Scientist: The target is a PqqD family protein from Alphaproteobacteria: MTAESNETNGAAPSGKLTISENALLEDMGDEAVILNINNERYYGLDRNGINFWTWLKEEGDVDKALARAVAAYDNVDADTLKKDLGVFVVELNNAGLLTFHEADS

The starting binder is a nanobody, numbered sequentially along its chain: EVQLAESGGGLVEPGGSLRLSCAASGRVPRFHSMGWGRQAPGKQRELVATIDRYGITKYVDSVKGRFTISRDNAKNTVYLQMNSLKPEDTAVYYCNARYGSWLGEAEDSWGQGTQVTVSS

The two are predicted to dock like this:
Amino acid sequence: MTAESNETNGAAPSGKLTISENALLEDMGDEAVILNINNERYYGLDRNGINFWTWLKEEGDVDKALARAVAAYDNVDADTLKKDLGVFVVELNNAGLLTFHEADS
Amino acid sequence: EVQLAESGGGLVEPGGSLRLSCAASGRVPRFHSMGWGRQAPGKQRELVATIDRYGITKYVDSVKGRFTISRDNAKNTVYLQMNSLKPEDTAVYYCNARYGSWLGEAEDSWGQGTQVTVSS
Repeated sequence: MTAESNETNGAAPSGKLTISENALLEDMGDEAVILNINNERYYGLDRNGINFWTWLKEEGDVDKALARAVAAYDNVDADTLKKDLGVFVVELNNAGLLTFHEADS
Repeated sequence: EVQLAESGGGLVEPGGSLRLSCAASGRVPRFHSMGWGRQAPGKQRELVATIDRYGITKYVDSVKGRFTISRDNAKNTVYLQMNSLKPEDTAVYYCNARYGSWLGEAEDSWGQGTQVTVSS
């Protein structure tokens, strides 16, 4: 059984999203561990991943999280940050740790 | 399948300087970080300096203030400026690249090494 029939992993990495409330993050200094209670899987993040996670959770919006990243990593090309954040968001979605929402109409 | 090519090693007097370079080529994946390890005779290899994708650097205490890691994003190249060299810095220096996905396991690639010898 696939869980992909109602959600798409190919959605553009832009717009509104929600970090799963069943994704528990424990920050351990240079790294964090995420537990997905729904499937009991663990994932590791480094400090940069923790930053992206935090900004996504606080903002609920990929474009706003990107603005946070551009401000925080002022020595990194904005296109690089956009691509990296996009990959991060897709990986979180594939792991069941976030969901995309359609743009408000 | 990334290839790491180190250069810049050599013989230098105590107090001298060397600049190491490491160029990544081949199928170059998205790097998590690049860095330098060193291995002295009879000792285990230790990472001494790293720089991640966003420019955040880390150093072991024994080289802080003397070594500076930097990179050229356009060339997938990392540099190690080594100043105030001491005989204790004598080692084979290896370039390191760590890569992988955000949630997946990281992989390490190591270069062939370049000899740095600090002797009076």

Colleague: All structures and outcomes here come from a structure prediction model, and none from binding measurements.

Scientist: Does S101T, in the binder's CDR3, give better affinity than the starting design, our reference?

Colleague: No, predicted affinity is about equal. Serine only grazes target E91, while threonine, with its extra methyl, rests against it. That seems to add little, so S101 stays.

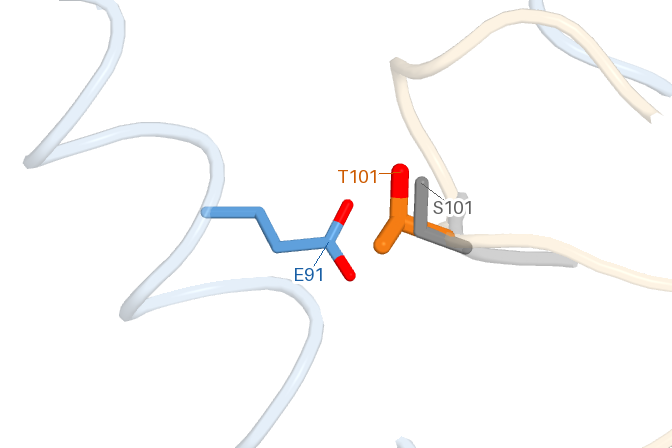
S101T beside target E91, with the old side chain gray, the new one orange and target residues blue. Here and below, any dashes link polar atoms that lie close in one sampled model; the description keeps to bonds found in a majority of the models.

Scientist: What is the expected outcome of D52T/R53G/L103N, spanning CDR2 and CDR3?

Colleague: Probably greatly diminished binding, with no reliable pose. In the reference, binder D52 hydrogen-bonds to target N48, R53 forms a salt bridge with target D84, and L103 lies against target Y43, E91 and L92. The substitutions disturb polar and hydrophobic contacts together, so none can be blamed individually.

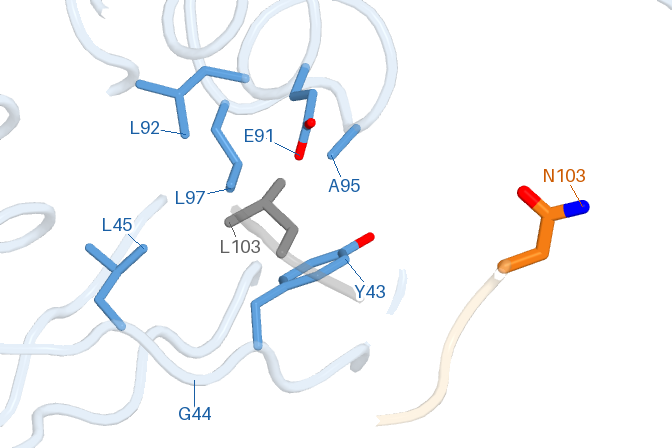
L103N, laid onto the reference pose, near target Y43, L45, E91 and L92.

Scientist: How would you rate Y54A in CDR2?

Colleague: Very harmful, most likely. The tyrosine nestles among target N48, F52, Y73, V76 and L81 and hydrogen-bonds to D84. Alanine can neither fill that largely hydrophobic site nor supply the hydroxyl, which may be why no dependable pose emerges.

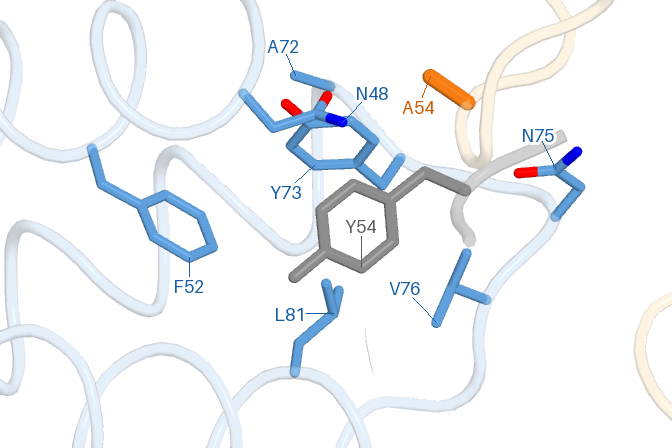
Y54A amid target N48, F52, Y73, V76 and L81.

Scientist: Does R53F improve complementarity with the target?

Colleague: No, predicted binding worsens. Arginine pairs with target D84, whereas phenylalanine leans on T80. Binder R30 takes over the salt bridge and L103 reaches target L45, without making up the difference. A bulky nonpolar ring may be a poor neighbor for that aspartate.

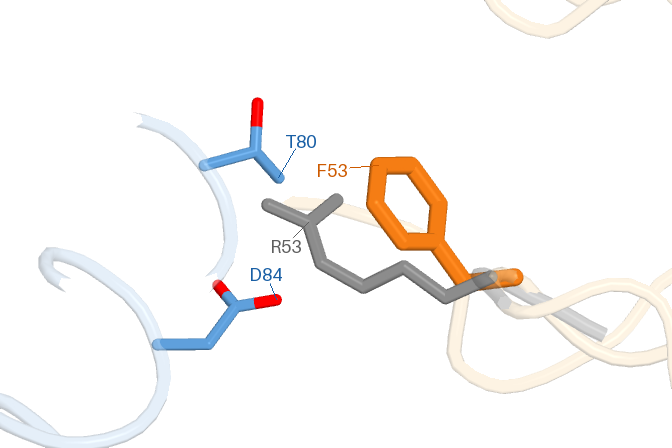
R53F near target T80 and D84.

Scientist: Would ordering S101K get me a better binder?

Colleague: Yes, a better one by prediction, and it becomes the reference. Lysine lies along target E91, which serine hardly reached. Threonine also made that contact without benefit, so the positive charge may be what helps, although no salt bridge appears there. Elsewhere, binder R30 pairs with target D84, W102 replaces Y54 in packing against D84, and L103 reaches target L45.

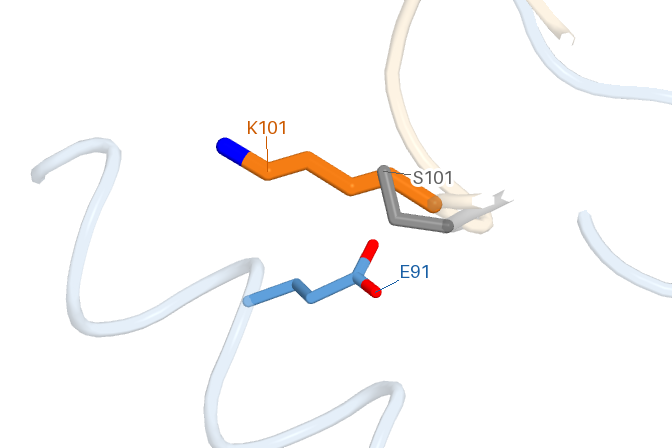
S101K beside target E91.

Scientist: Does G104T in CDR3 raise affinity over this reference?

Colleague: No, the model gives poorer affinity, so glycine stays. Both residues make a backbone hydrogen bond with G44 in a target strand, and the variant even adds a salt bridge from binder R98 to target E31. The contacts do not explain the loss.

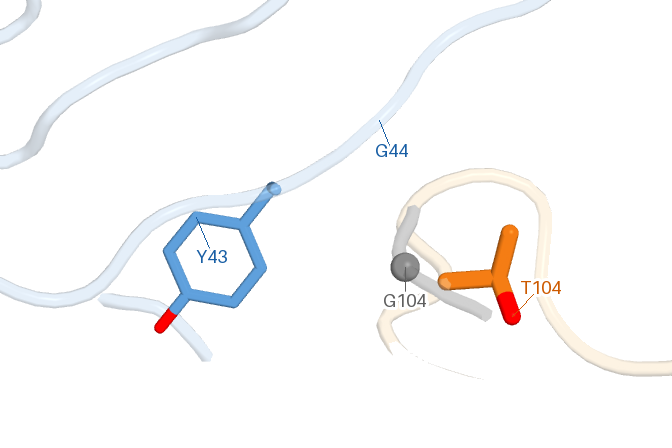
G104T next to target Y43 and G44.

Scientist: What should I expect from W102H in CDR3?

Colleague: Probably much weaker binding. Tryptophan spreads across target N48, G49, F52, D84, F88 and E91, all in helices. Histidine holds no lasting contact, the pose shifts, and binder L103 loses its backbone hydrogen bond to E91. The smaller, more polar ring presumably cannot cover that surface.

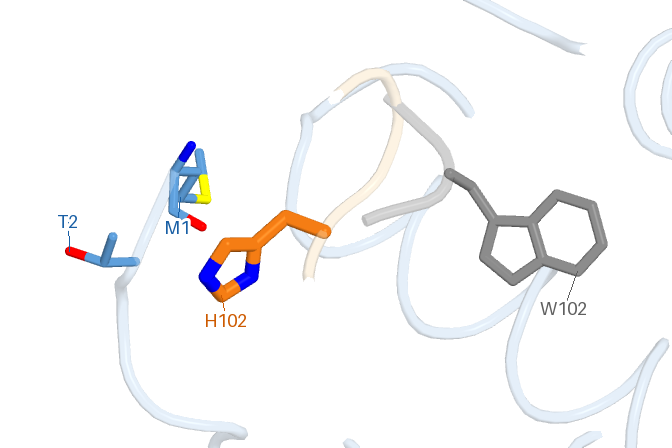
W102H, with the old binder laid onto the new pose, near target M1 and T2.

Scientist: How does L103K rate as a modification?

Colleague: Most likely very harmful. Leucine sits against target Y43, L45, E91 and L92. With lysine the binder docks differently, and the residue instead makes a backbone hydrogen bond to target Y42. Burying a charge among those leucines is probably too costly, even with E91 nearby.

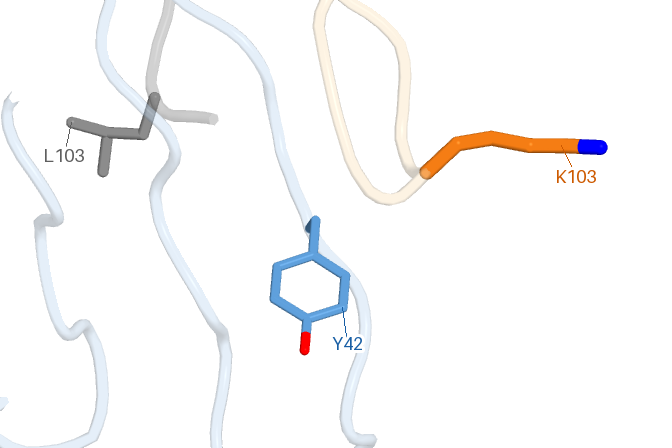
L103K, with the old binder laid onto the new pose, beside target Y42.

Scientist: Does L103I fit the interface better?

Colleague: Yes, modelled binding improves, and this is the new reference. Isoleucine keeps target L45, L92 and the backbone hydrogen bond to E91, and trades Y43 for F88, while binder W102 loses touch with target G49. It is as hydrophobic as leucine but branches nearer the backbone, a shape that seems to suit this pocket.

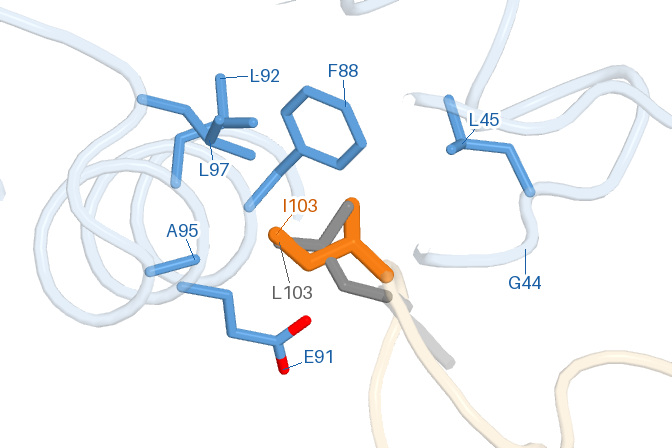
L103I among target L45, F88, E91 and L92.

Scientist: Would Y54W/K58R/R98Y be a better binder to order?

Colleague: No, it is predicted to be far worse. W54 retains the tyrosine's target neighbors and the hydrogen bond to D84. In CDR2, R58 gives up lysine's salt bridge with target D30 and only brushes R47. In CDR3, Y98 skims target G44, where arginine had no stable contact. Binder W102 also lets go of its packing with target N48 and E91. These losses could matter, but I cannot single out a substitution.

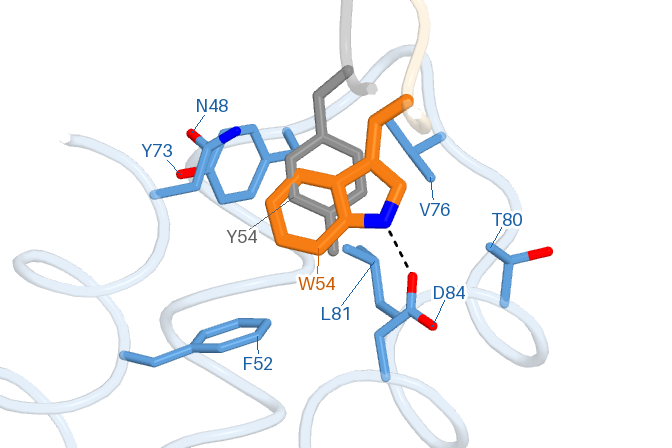
Y54W amid target N48, F52, Y73, V76, L81 and D84.

Scientist: With I103 in place, does G104T give better affinity?

Colleague: No, computed affinity is poorer. This time threonine loses glycine's backbone hydrogen bond and hardly meets target G44. Binder I103 gains target Y43, but the R30 salt bridge to target D84 and the W102 contact with target V87 disappear. Threonine may constrain the loop awkwardly in this setting.

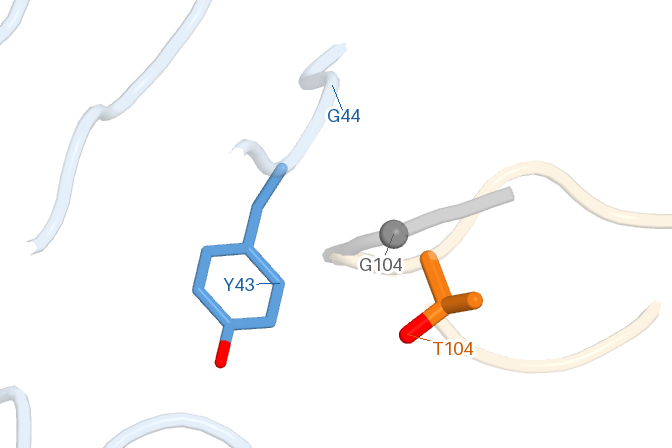
G104T in the I103 background, beside target Y43 and G44.

Scientist: What is the likely outcome of E105F in CDR3?

Colleague: Probably unchanged binding. Glutamate has no consistent partner, while phenylalanine lies on target strand residues Y42, Y43 and G44. Binder W102 regains target G49, and I103 trades target L45 for Y43. The added contact brings no clear net gain, so the reference stands.

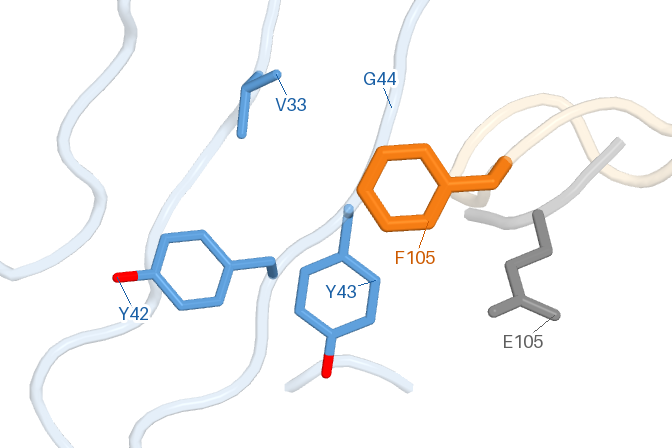
E105F near target V33, Y42, Y43 and G44.

Scientist: How would you rate R53F/Y54L/W102R?

Colleague: Severely harmful, most likely, and no trustworthy pose is found. It removes the salt bridge from position 53 to target D84, takes the aromatic ring away from target Y73 and V76, and puts a charge where tryptophan met target F52 and F88. Any of these could contribute.

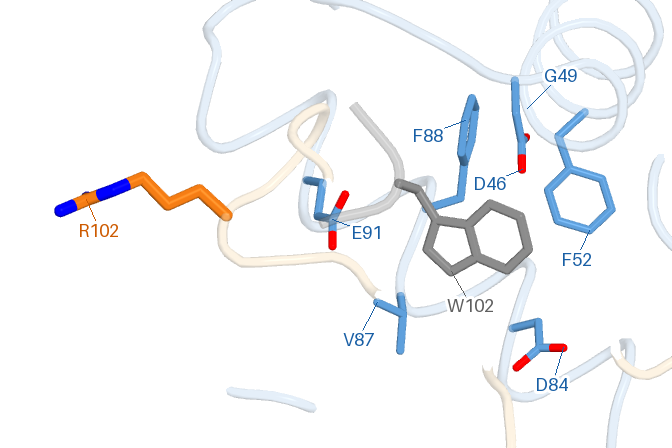
W102R, laid onto the reference pose, near target F52, D84, V87, F88 and E91.

Scientist: Does R53S/G104T/E105F improve complementarity?

Colleague: Yes, predicted binding improves, and all three substitutions carry forward. S53 leaves target D84, and T104 only grazes target G44 where glycine bonded to it. F105 covers target V33 as well as Y42, Y43 and G44. In CDR1, binder R30 switches its salt bridge from target D84 to D46, and H32 settles against D46 too. Alone, G104T is unfavorable and E105F neutral, and there is no variant with R53S alone, so the credit belongs to the combination.

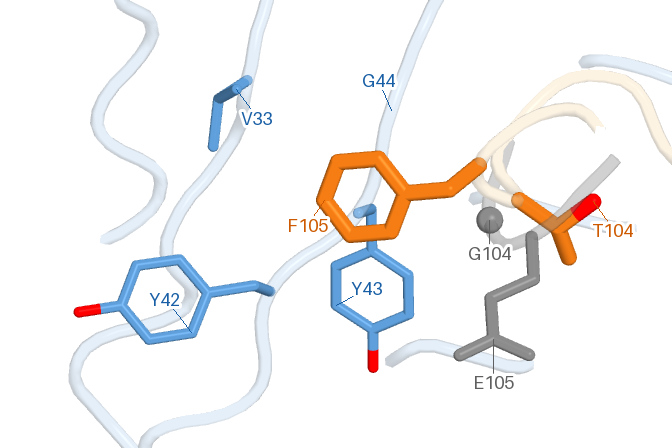
E105F and G104T beside target V33, Y42, Y43 and G44.

Scientist: Would ordering F31Y, in CDR1, get me a better binder?

Colleague: No, a far worse one is expected, so F31 stays. Phenylalanine has no persistent target contact, while tyrosine hydrogen-bonds to target D46 and N48. But binder R30 and H32 both lose D46, and R30 moves to target K83 and D84. The new hydroxyl may displace interactions worth more than its own.

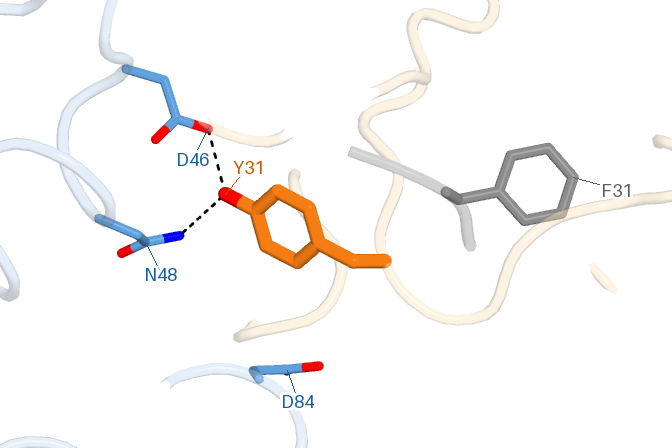
F31Y, with the old binder laid onto the new pose, near target D46, N48 and D84.

Scientist: Does T104R give better affinity than the reference?

Colleague: No, much poorer predicted affinity. Threonine just reaches target G44, whereas arginine finds no regular partner and the binder adopts another pose. There may be no room for a long, charged side chain beside the strand.

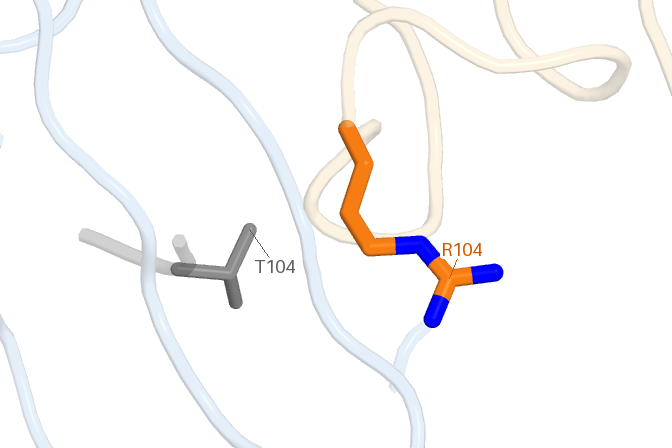
T104R, with the old binder laid onto the new pose and no target residue close enough to draw.

Scientist: What do you expect of F105Y?

Colleague: Probably diminished binding. Tyrosine keeps target Y43 and G44 but loses phenylalanine's contacts with V33 and Y42. Its hydroxyl may sit poorly at the hydrophobic end of that patch, so F105 is retained.

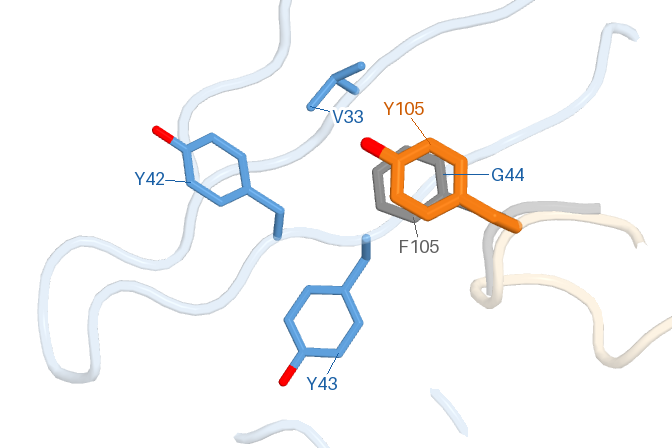
F105Y near target V33, Y42, Y43 and G44.

Scientist: How does W102F rate?

Colleague: Very harmful, most likely. Tryptophan spans target N48, G49, F52, D84, V87, F88 and E91, but phenylalanine ends up in a different pose, merely brushing target Y42. Taken with histidine, this suggests that aromaticity is not enough and the site needs the larger indole.

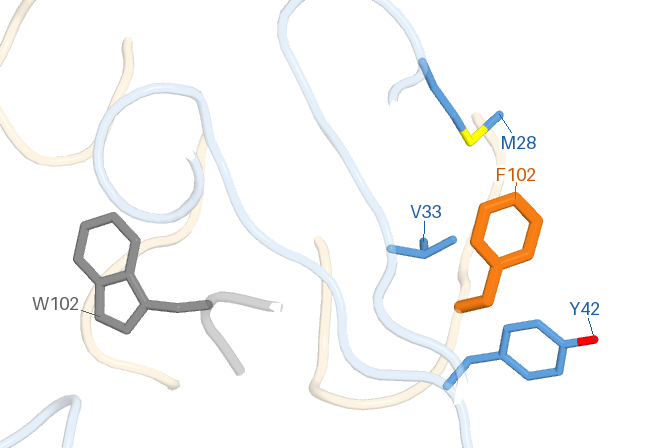
W102F, with the old binder laid onto the new pose, near target M28, V33 and Y42.

Scientist: Which design is best overall?

Colleague: The one carrying R53S/S101K/L103I/G104T/E105F. It is predicted to bind far better than the start, with a confidently modelled interface. Its sequence is: EVQLAESGGGLVEPGGSLRLSCAASGRVPRFHSMGWGRQAPGKQRELVATIDSYGITKYVDSVKGRFTISRDNAKNTVYLQMNSLKPEDTAVYYCNARYGKWITFAEDSWGQGTQVTVSS

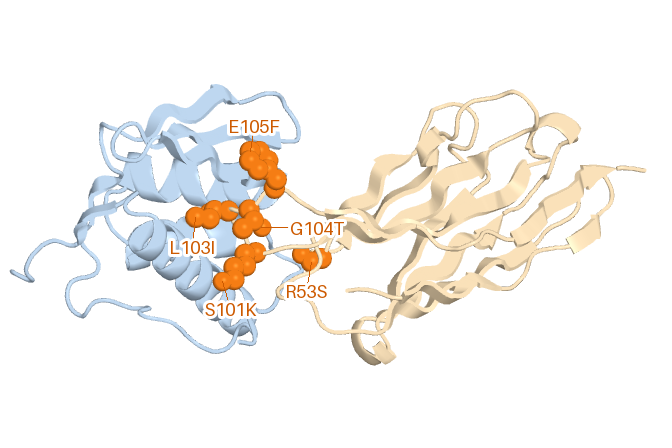
The final complex, with the target pale blue, the binder pale orange and side chains that differ from the start as orange spheres.

Scientist: So what does this target want from a binder?

Colleague: The predictions favor a hydrophobic core of tyrosine at binder position 54 against target F52, Y73, V76 and L81, tryptophan at 102 against F52, V87 and F88, and isoleucine at 103 against L45, F88 and L92. Phenylalanine at 105 extends it over target V33 and Y42 to G44, and is favored together with serine at 53 and threonine at 104.

Around that core, the preferred design sets positive side chains beside the target's acids: binder K101 by E91, R30 by D46, K58 by D30 and R98 by E31. Binder D52 adds a hydrogen bond to target N48. Of these, only the benefit of K101 is isolated.

The predictions argue against shrinking binder Y54 or W102, a positive charge at 103 or 104, phenylalanine at 53, threonine at 104 by itself, and adding a hydroxyl to the rings at 31 or 105.